# Editing a minibinder against a bacterial oxidase domain

A tryptophan, the largest of the aromatic side chains, sits on a helix at our binding site, beside a set of strands that mix oily and charged residues. The target is a pyridoxamine 5'-phosphate oxidase N-terminal domain-containing protein from Bacillales, and the binder has 91 residues. Every structure and outcome here is computed, and none comes from an experiment.

Target sequence: MTDKQALEKKIIAVLEDNPYCSFGTVEGNQPKVRYMALFHDGLQLHLATSRKTHKVEELQSNPHVFLLAGYDGKWGREVLSIEGTAAVTSDDSLREKVWSKELKRWFSGPDDPDYVILDITPQRIELTSPDMDVQVWER

Starting binder: SSRSRDERILRILREAYRALRAVQREEDDDDFGFDFDFKGLSVEEIAQKLFVEFEVAAKVLSSAGIKDSASALAYVFRRNRDEVFDILASQ

Structure prediction before any mutation:
């Protein structure tokens, strides 16, 4: 197992332990930050949202995103800082995979035409350990 | 005292909040990621929420190539965080 593959396993374990993230987008050259449920398949990340939001409109022309998972303002846990790009998708299998009953507040079901997935490809991930050591993963 | 310490920290955090909102447009339908009602939160929890928002905002601007705004936010973040940590460390 390469050093990169070992780091990927550590990152995946941290993702499994942190079901939420702070999610950053750029909308009209302004930063927007939201707290969102975070899903993953290996290092590929998925967020549920509505196609009607401004973030979906803006991601078509500015796909850069940043995610922070594990940070709670104090050290003592591993933190992921994730730079990446997002594509908006209506893929049936991704929508079914991410779907949960909590989403019924906003959507009629996994087939709701407004329900979309942000399919996020990481470009660079920093894993910060509790002792402040930083390991860098790059695509 | 603990109350006096908290009042000093809250003043710093209020200034940081104003600086953060100065670079963000008003939301029309998607709401802020940050709740400006601090009811029931400790000063540490309020600081955590603000510093996370600063970090994510500066980083996404930087990755999008908007360097002047990213640098301005990073500067405000570091200054306010360091001042808050100095007050906490003085206990």
């Amino acid at each position: 197992m390469t050093d990169k593959q070992a780091l990927e396993k550590k990152i995946i374990a941290v993702l499994e332990d942190n079901p939420y993230c702070s999610f950053g987008t750029v909308e009209g050259n302004q930063p927007k930050v939201r707290y969102m449920a975070l899903f993953h398949d290996g290092l590929q990340l998925h967020l549920a949202t509505s196609r009607k939001t401004h973030k979906v409109e803006e991601l078509q022309s500015n796909p850069h995103v940043f995610l922070l998972a594990g940070y709670d303002g104090k050290w003592g846990r591993e933190v992921l800082s994730i730079e990446g790009t997002a594509a908006v998708t209506s893929d049936d299998s991704l929508r079914e995979k991410v779907w949960s009953k909590e989403l019924k507040r906003w959507f009629s079901g996994p087939d709701d035409p407004d329900y979309v997935i942000l399919d996020i490809t990481p470009q660079r991930i920093e894993l910060t350990s509790p002792d402040m050591d930083v390991q860098v993963w790059e695509r | 005292s603990s109350r006096s310490r908290d009042e000093r920290i809250l003043r710093i955090l209020r200034e940081a909040y104003r600086a953060l909102r100065a670079v963000q447009r008003e939301e029309d339908d998607d709401d802020f990621g940050f709740d400006f009602d601090f009811k029931g939160l400790s000063v540490e929890e309020i600081a955590q929420k603000l510093f996370v928002e600063f970090e994510v905002a500066a980083k996404v601007l930087s990755s999008a190539g908007i360097k002047d705004s990213a640098s301005a936010l990073a500067y405000v973040f570091r200054r306010n965080r360091d001042e808050v940590f100095d007050i906490l460390a003085s206990q």

Each mutant is built on the best design so far and compared with it. All edits are in the binder, and target residues are identified as such.

## Alanine in place of Gln48

Problem: What's the binding verdict on alanine in place of Gln48?

Solution: Favorable: predicted binding is stronger, and we keep the edit. Gln48, on the second helix, rests against target Gly73, whereas alanine meets target Tyr71. Binder Phe32 also gains contact with target Ala48, Thr49 and Phe107, so the smaller side chain may let the binder settle more snugly.

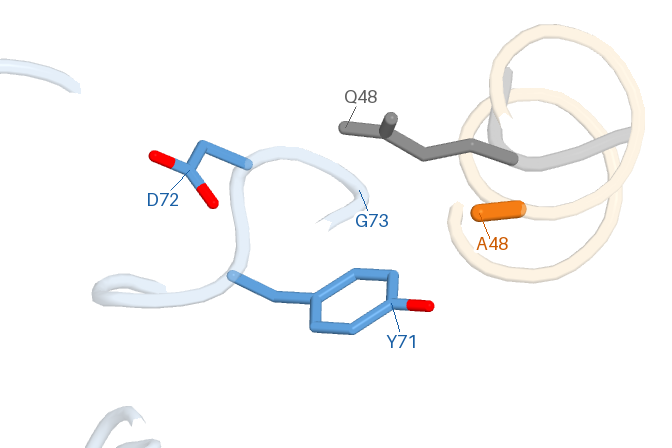
Alanine (orange) in place of Gln48 (gray), with target Tyr71, Asp72 and Gly73 (blue). These views use one predicted model apiece and draw its polar contacts as dashes; the text goes by what most predictions agree on, which may be fewer bonds.

## Alanines in place of Gln24 and Val52

Problem: Are alanines in place of Gln24 and Val52 a help, a hindrance, or neither?

Solution: Neither, by prediction, so we leave them behind. Position 24, on the first helix, lets go of target Pro31. Position 52, on the second, loses target Leu68 but keeps target Tyr71. Binder Val56 newly touches target Ser22, perhaps compensating.

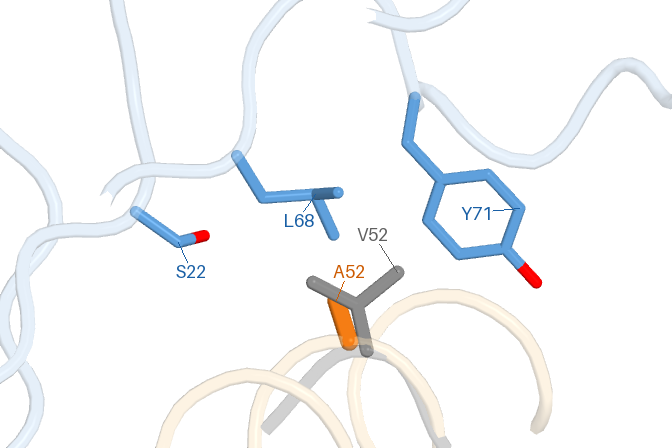
Alanine in place of Val52, with target Ser22, Leu68 and Tyr71.

## Asparagine in place of Arg78

Problem: Does asparagine in place of Arg78 make a better binder than the best design so far?

Solution: No, they are modelled as on par, and arginine stays. Neither side chain makes lasting contact with the target from this spot on the third helix.

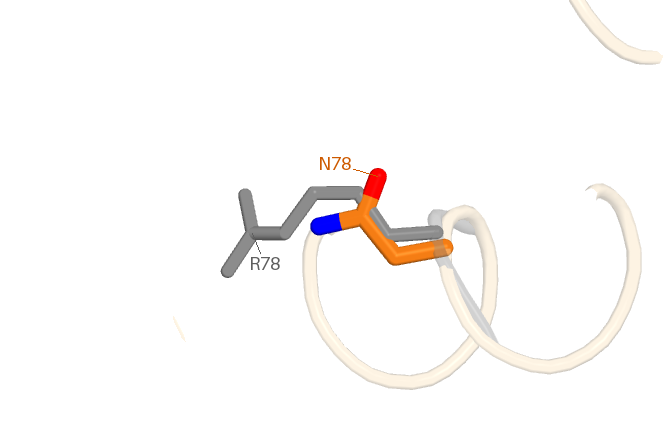
Asparagine in place of Arg78, with no target residue near enough to draw.

## Arginine in place of Lys49, leucine in place of Ser63

Problem: Suppose we put arginine in place of Lys49 and leucine in place of Ser63. Is that an upgrade?

Solution: Yes, a predicted upgrade, and both second-helix edits carry forward. Ser63 offers a backbone hydrogen bond to target His64; leucine lies against target His64, Phe66 and Glu83. Arg49 only grazes target Tyr71, which lysine does not reach. Covering an aromatic patch with leucine is a plausible gain, though the edits are not tested separately.

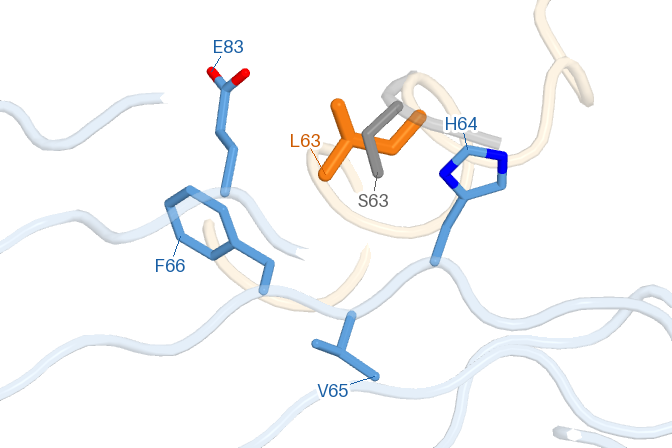
Leucine in place of Ser63, with target His64, Val65, Phe66 and Glu83.

## Alanine in place of Gln24, glycine in place of Arg25, isoleucine in place of Phe32

Problem: What happens with alanine in place of Gln24, glycine in place of Arg25 and isoleucine in place of Phe32?

Solution: Predicted binding improves, and we adopt all three. Ala24 keeps target Pro31 and adds a backbone hydrogen bond to target Lys32. In the loop, Gly25 gives up arginine's hydrogen bonds to target Pro31 and His54. Ile32 retains phenylalanine's contacts with target Thr49, Trp106 and Phe107, but loses target Ala48. Glycine's flexibility may ease the loop's fit, but no single edit can take the credit.

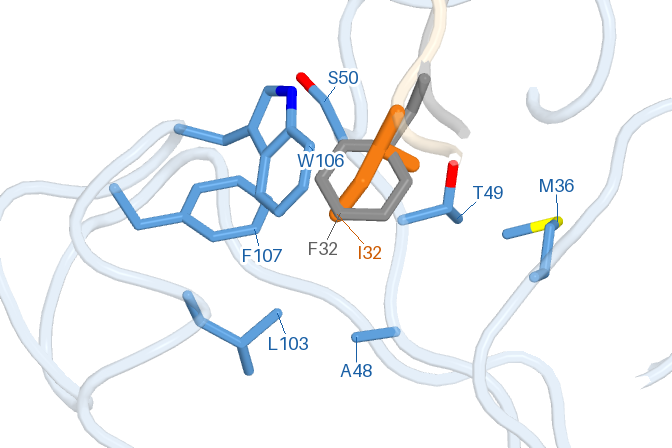
Isoleucine in place of Phe32, with target residues including Thr49, Trp106 and Phe107.

## Lysine in place of Ile66

Problem: Should we prioritize lysine in place of Ile66?

Solution: There is no particular reason to, since predicted binding is unchanged. This loop position trades packing against target Asn29 for a hydrogen bond to it, apparently an even exchange. Isoleucine stays.

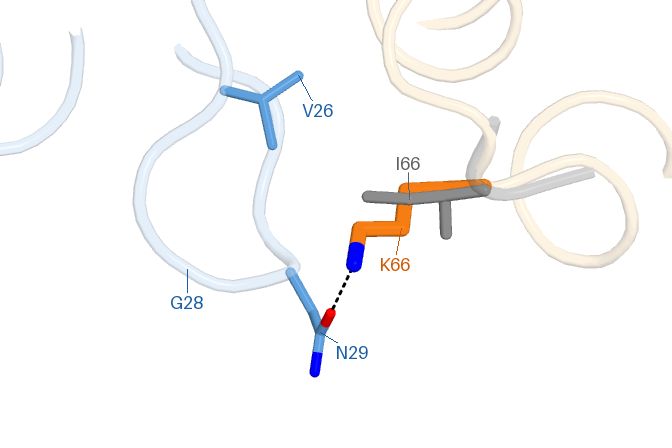
Lysine in place of Ile66, with target Val26, Gly28 and Asn29.

## Glutamate in place of Ser4

Problem: What's the verdict on glutamate in place of Ser4?

Solution: Indifferent: the prediction shows no real change, so serine remains. Both residues sit clear of the target, early in the first helix, leaving the new charge without a partner there.

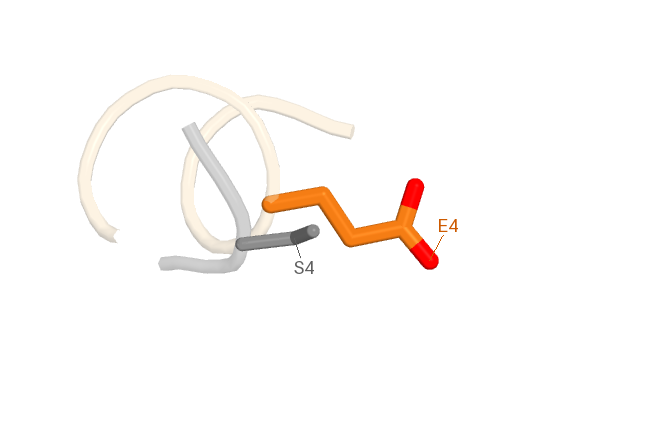
Glutamate in place of Ser4, with no target residue close enough to show.

## Alanine in place of Val23, serine in place of Ala64

Problem: Do alanine in place of Val23 and serine in place of Ala64 help or hinder?

Solution: Neither, really, in the model, and we keep neither. Ala23 still touches target Pro31. Ser64, on the second helix, holds on to target Val26 and adds a hydrogen bond to target Asn62. Meanwhile binder Glu26 loses its backbone bond to target Lys32, so gains and losses may cancel.

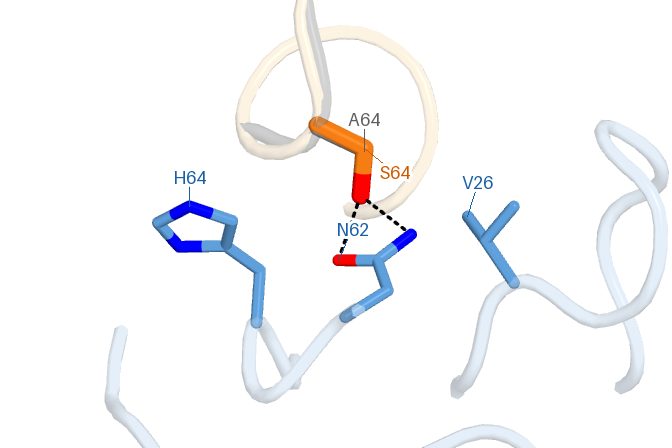
Serine in place of Ala64, with target Val26, Asn62 and His64.

## Lysine in place of Phe36, leucine in place of Ile66, glycine in place of Ala72

Problem: Is the binder better with lysine in place of Phe36, leucine in place of Ile66 and glycine in place of Ala72?

Solution: No, it is computed to be on par, and we set it aside. Lys36 abandons the loop phenylalanine's contact with target Tyr35, which therefore looks dispensable. Leu66 meets target Asn29 as isoleucine does, and position 72, on the third helix, engages nothing on the target either way.

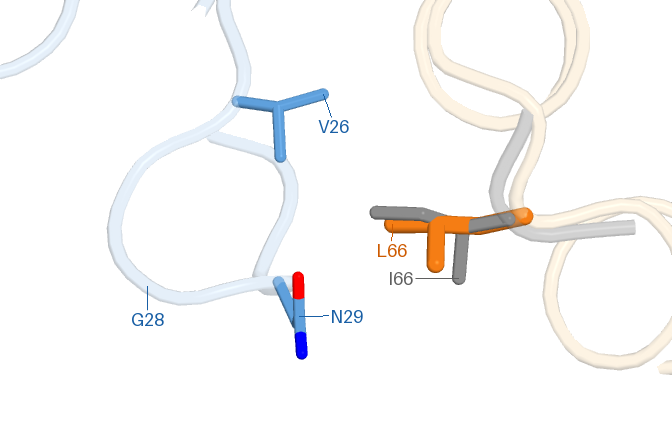
Leucine in place of Ile66, with target Val26, Gly28 and Asn29.

## Serine in place of Val23, leucine in place of Phe34

Problem: Suppose we try serine in place of Val23 and leucine in place of Phe34. An upgrade?

Solution: No, a predicted downgrade, which we discard. Polar Ser23 only brushes target Pro31, where valine sits firmly. In the loop, Leu34 keeps target Tyr20 and Tyr35 but loses phenylalanine's reach to target Met36, Ala37 and Glu102. This mutant cannot tell us which loss matters.

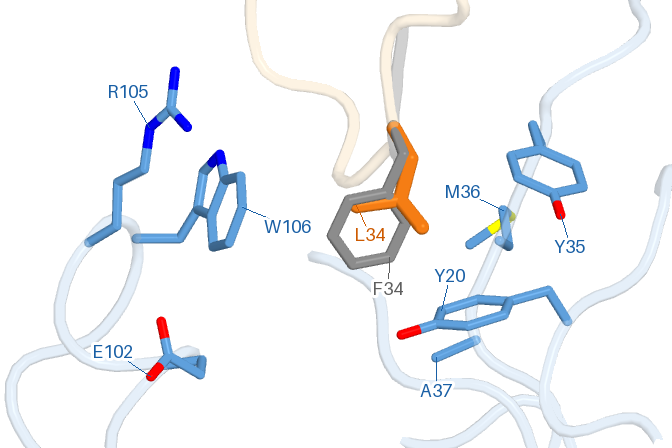
Leucine in place of Phe34, with target residues including Tyr20, Tyr35, Met36 and Glu102.

## Valine in place of Ile12, glutamate in place of Asp86

Problem: What happens with valine in place of Ile12 and glutamate in place of Asp86?

Solution: Nothing really; predicted binding is roughly unchanged, and the originals stay. These conservative swaps, on the first and third helices, lie outside the interface.

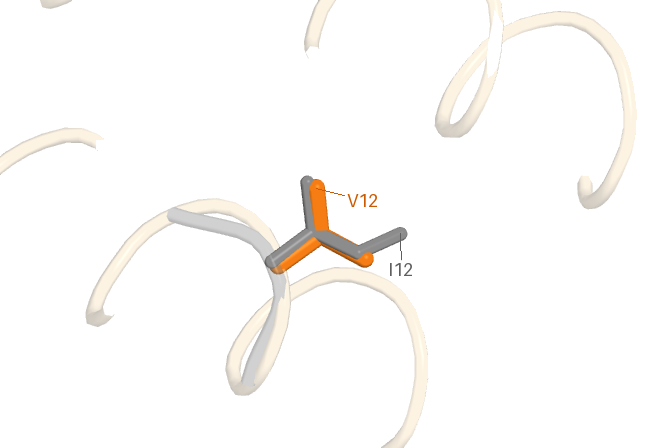
Valine in place of Ile12, with no target residue within drawing range.

## Lysine in place of Gly25, methionine in place of Asp31

Problem: Should we prioritize lysine in place of Gly25 and methionine in place of Asp31?

Solution: No, deprioritize them; predicted binding falls. Asp31, in the loop, forms a salt bridge with target Lys55 and a backbone bond to target Arg34. Uncharged methionine loses both and merely skims target Trp106. Lys25 gains a backbone bond to target Pro31, but brings positive charge against target Lys32. Either edit could be unwelcome on this basic surface.

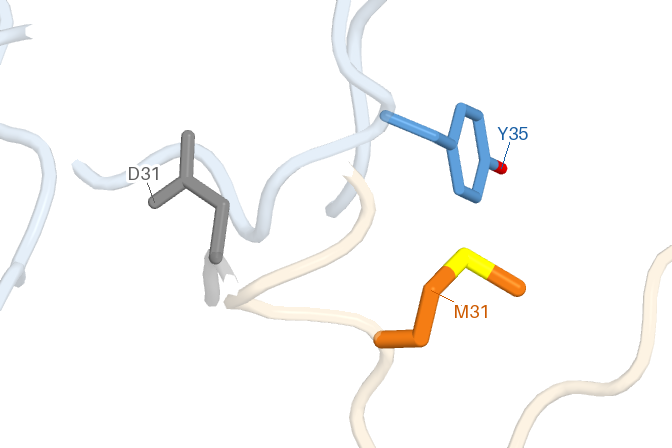
Methionine in place of Asp31, with target Tyr35 and the old binder laid onto the new pose.

## Valine in place of Ile32, aspartate in place of Leu63, valine in place of Leu73

Problem: What's the verdict on valine in place of Ile32, aspartate in place of Leu63 and valine in place of Leu73?

Solution: Very unfavorable: predicted binding is far weaker, and we reject the mutant. The model cannot place it reliably, so there are no new contacts to read. Aspartate would put negative charge where leucine covers target Phe66 and Glu83, making it a suspect. However, the valines also shrink position 32, by target Trp106, and position 73, on the third helix near target Pro31.

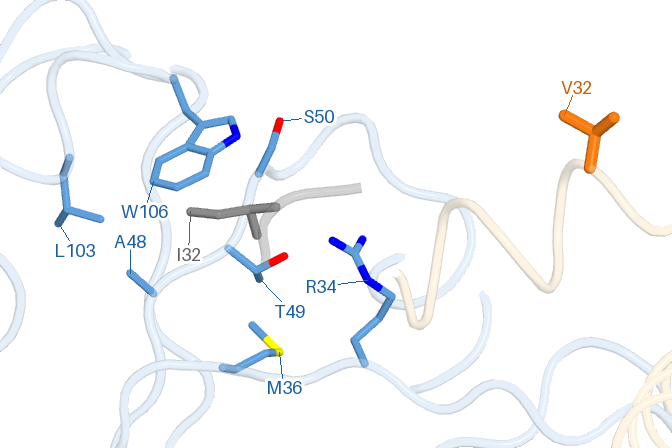
Valine in place of Ile32, laid onto the earlier design's pose, with target residues including Thr49 and Trp106.

## Tyrosine in place of Glu55

Problem: Is tyrosine in place of Glu55 a help or a hindrance?

Solution: A large predicted hindrance, so glutamate stays. Glu55, on the second helix, leans on target Leu68, and tyrosine adds target Phe66. Binder Lys59 even gains a salt bridge to target Glu83, though binder Gly33 loses its backbone bond to target Arg34. These contacts do not explain so large a drop.

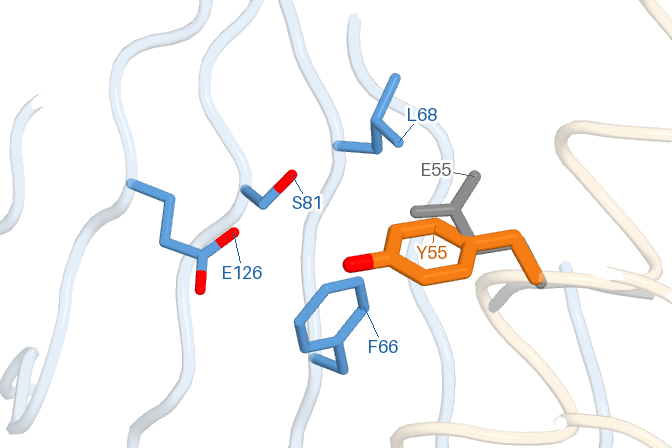
Tyrosine in place of Glu55, with target Phe66, Leu68, Ser81 and Glu126.

## Valine in place of Phe34

Problem: Does valine in place of Phe34 give a better binder?

Solution: No, the two are predicted to be on par, and phenylalanine remains. Like leucine, valine keeps target Tyr20 and the packing and backbone bond with target Tyr35, while losing target Met36, Ala37 and Glu102. The ring's extra reach thus seems optional, which shifts suspicion in the earlier pair toward Ser23 without proving the case.

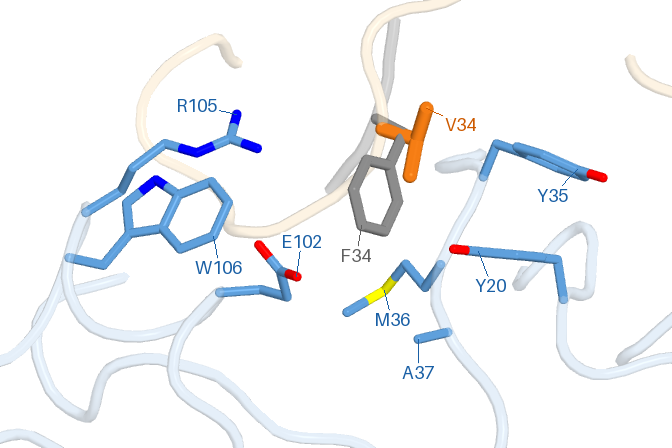
Valine in place of Phe34, with target residues including Tyr20, Tyr35, Met36 and Glu102.

## Serine in place of Asp28, aspartate in place of Glu53, lysine in place of Ile66

Problem: Would serine in place of Asp28, aspartate in place of Glu53 and lysine in place of Ile66 be an upgrade?

Solution: No, a modelled downgrade, and we drop it. Ser28 removes a like charge near target Glu27 and makes a backbone bond to target Arg34, while binder Gly33 loses its own. Asp53 still touches target Val33, and Lys66 again bonds to target Asn29. Lysine alone is neutral, so the other edits or the combination are likelier causes, though the contacts leave this unclear.

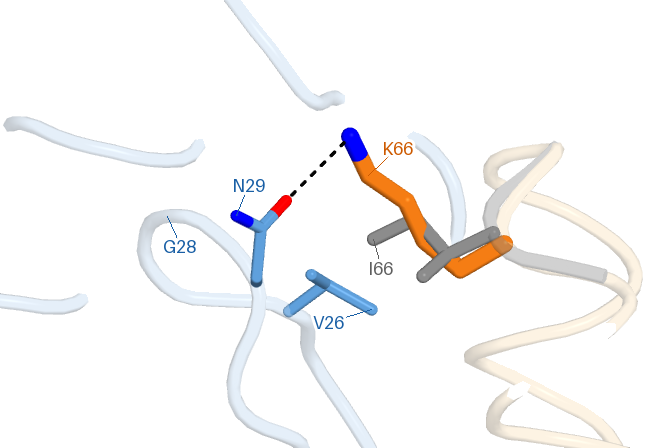
Lysine in place of Ile66, with target Val26, Gly28 and Asn29.

## Tyrosine in place of Gly25, glutamine in place of Ile32, histidine in place of Ala64

Problem: What happens with tyrosine in place of Gly25, glutamine in place of Ile32 and histidine in place of Ala64?

Solution: Predicted binding gets much weaker, so none is kept. Gln32 loses isoleucine's hold on target Thr49, Trp106 and Phe107. Tyr25 hardly reaches target Pro31, and its neighbors lose their backbone bonds to target Lys32. The new histidine bonds to target Asn62 and His64, which apparently cannot offset the loosened loop.

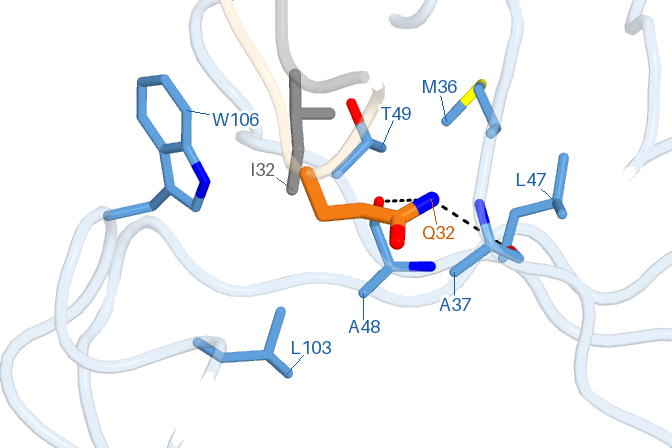
Glutamine in place of Ile32, with target residues including Ala48, Thr49 and Trp106.

## Methionine in place of Ala24, aspartate in place of Ile32

Problem: Should we prioritize methionine in place of Ala24 and aspartate in place of Ile32?

Solution: No particular reason; predicted binding holds level, and we pass. Met24 extends its packing from target Pro31 to target Lys32 and Val33. Asp32 leaves the aromatic rings, but hydrogen-bonds to target Thr49 and Ser50 and takes over binder Asp31's salt bridge with target Lys55. A polar residue seems workable here when it finds partners, although methionine may be masking a cost.

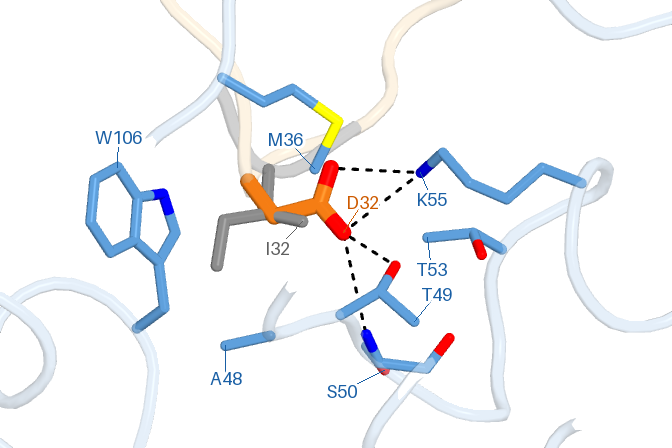
Aspartate in place of Ile32, with target residues including Thr49, Ser50, Lys55 and Trp106.

## What this target wants

The best design overall is the fifth mutant, carrying Ala24, Gly25, Ile32, Ala48, Arg49 and Leu63. It is predicted to bind far better than the start, with a confidently modelled interface.

Final binder: SSRSRDERILRILREAYRALRAVAGEEDDDDIGFDFDFKGLSVEEIAARLFVEFEVAAKVLSLAGIKDSASALAYVFRRNRDEVFDILASQ

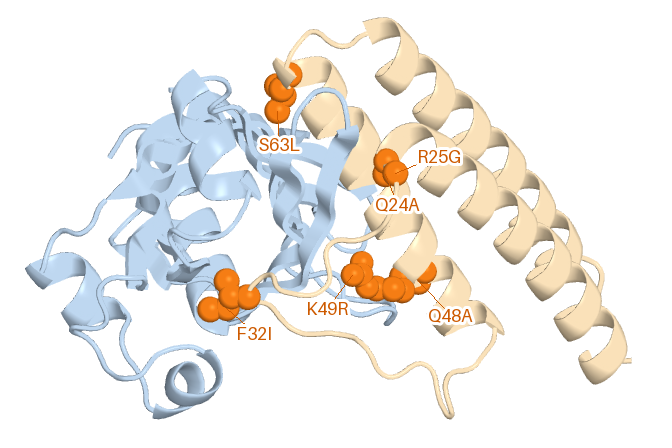
The final complex, with the target pale blue, the binder pale orange and side chains that differ from the start as orange spheres.

Along the binder's second helix, the predictions favor a small residue at 48, by target Tyr71, and leucine at 63, over target Phe66. Binder Val56 and Val60 also lie against that ring, though neither is varied.

In and around the loop, they favor nonpolar contact from position 23 to target Pro31, glycine at 25, and an acid within reach of target Lys55. Position 32 seems to need partners, whether oily packing by target Trp106 or polar bonds near target Thr49. Position 34 accepts phenylalanine or valine against target Tyr20 and Tyr35.

The clearest thing to avoid is tyrosine at 55. Aspartate at 63, glutamine at 32, serine at 23, methionine at 31, and lysine or tyrosine at 25 are suspect, but appear only alongside other edits. Position 66 is permissive, and the edits away from the interface offer no predicted gain.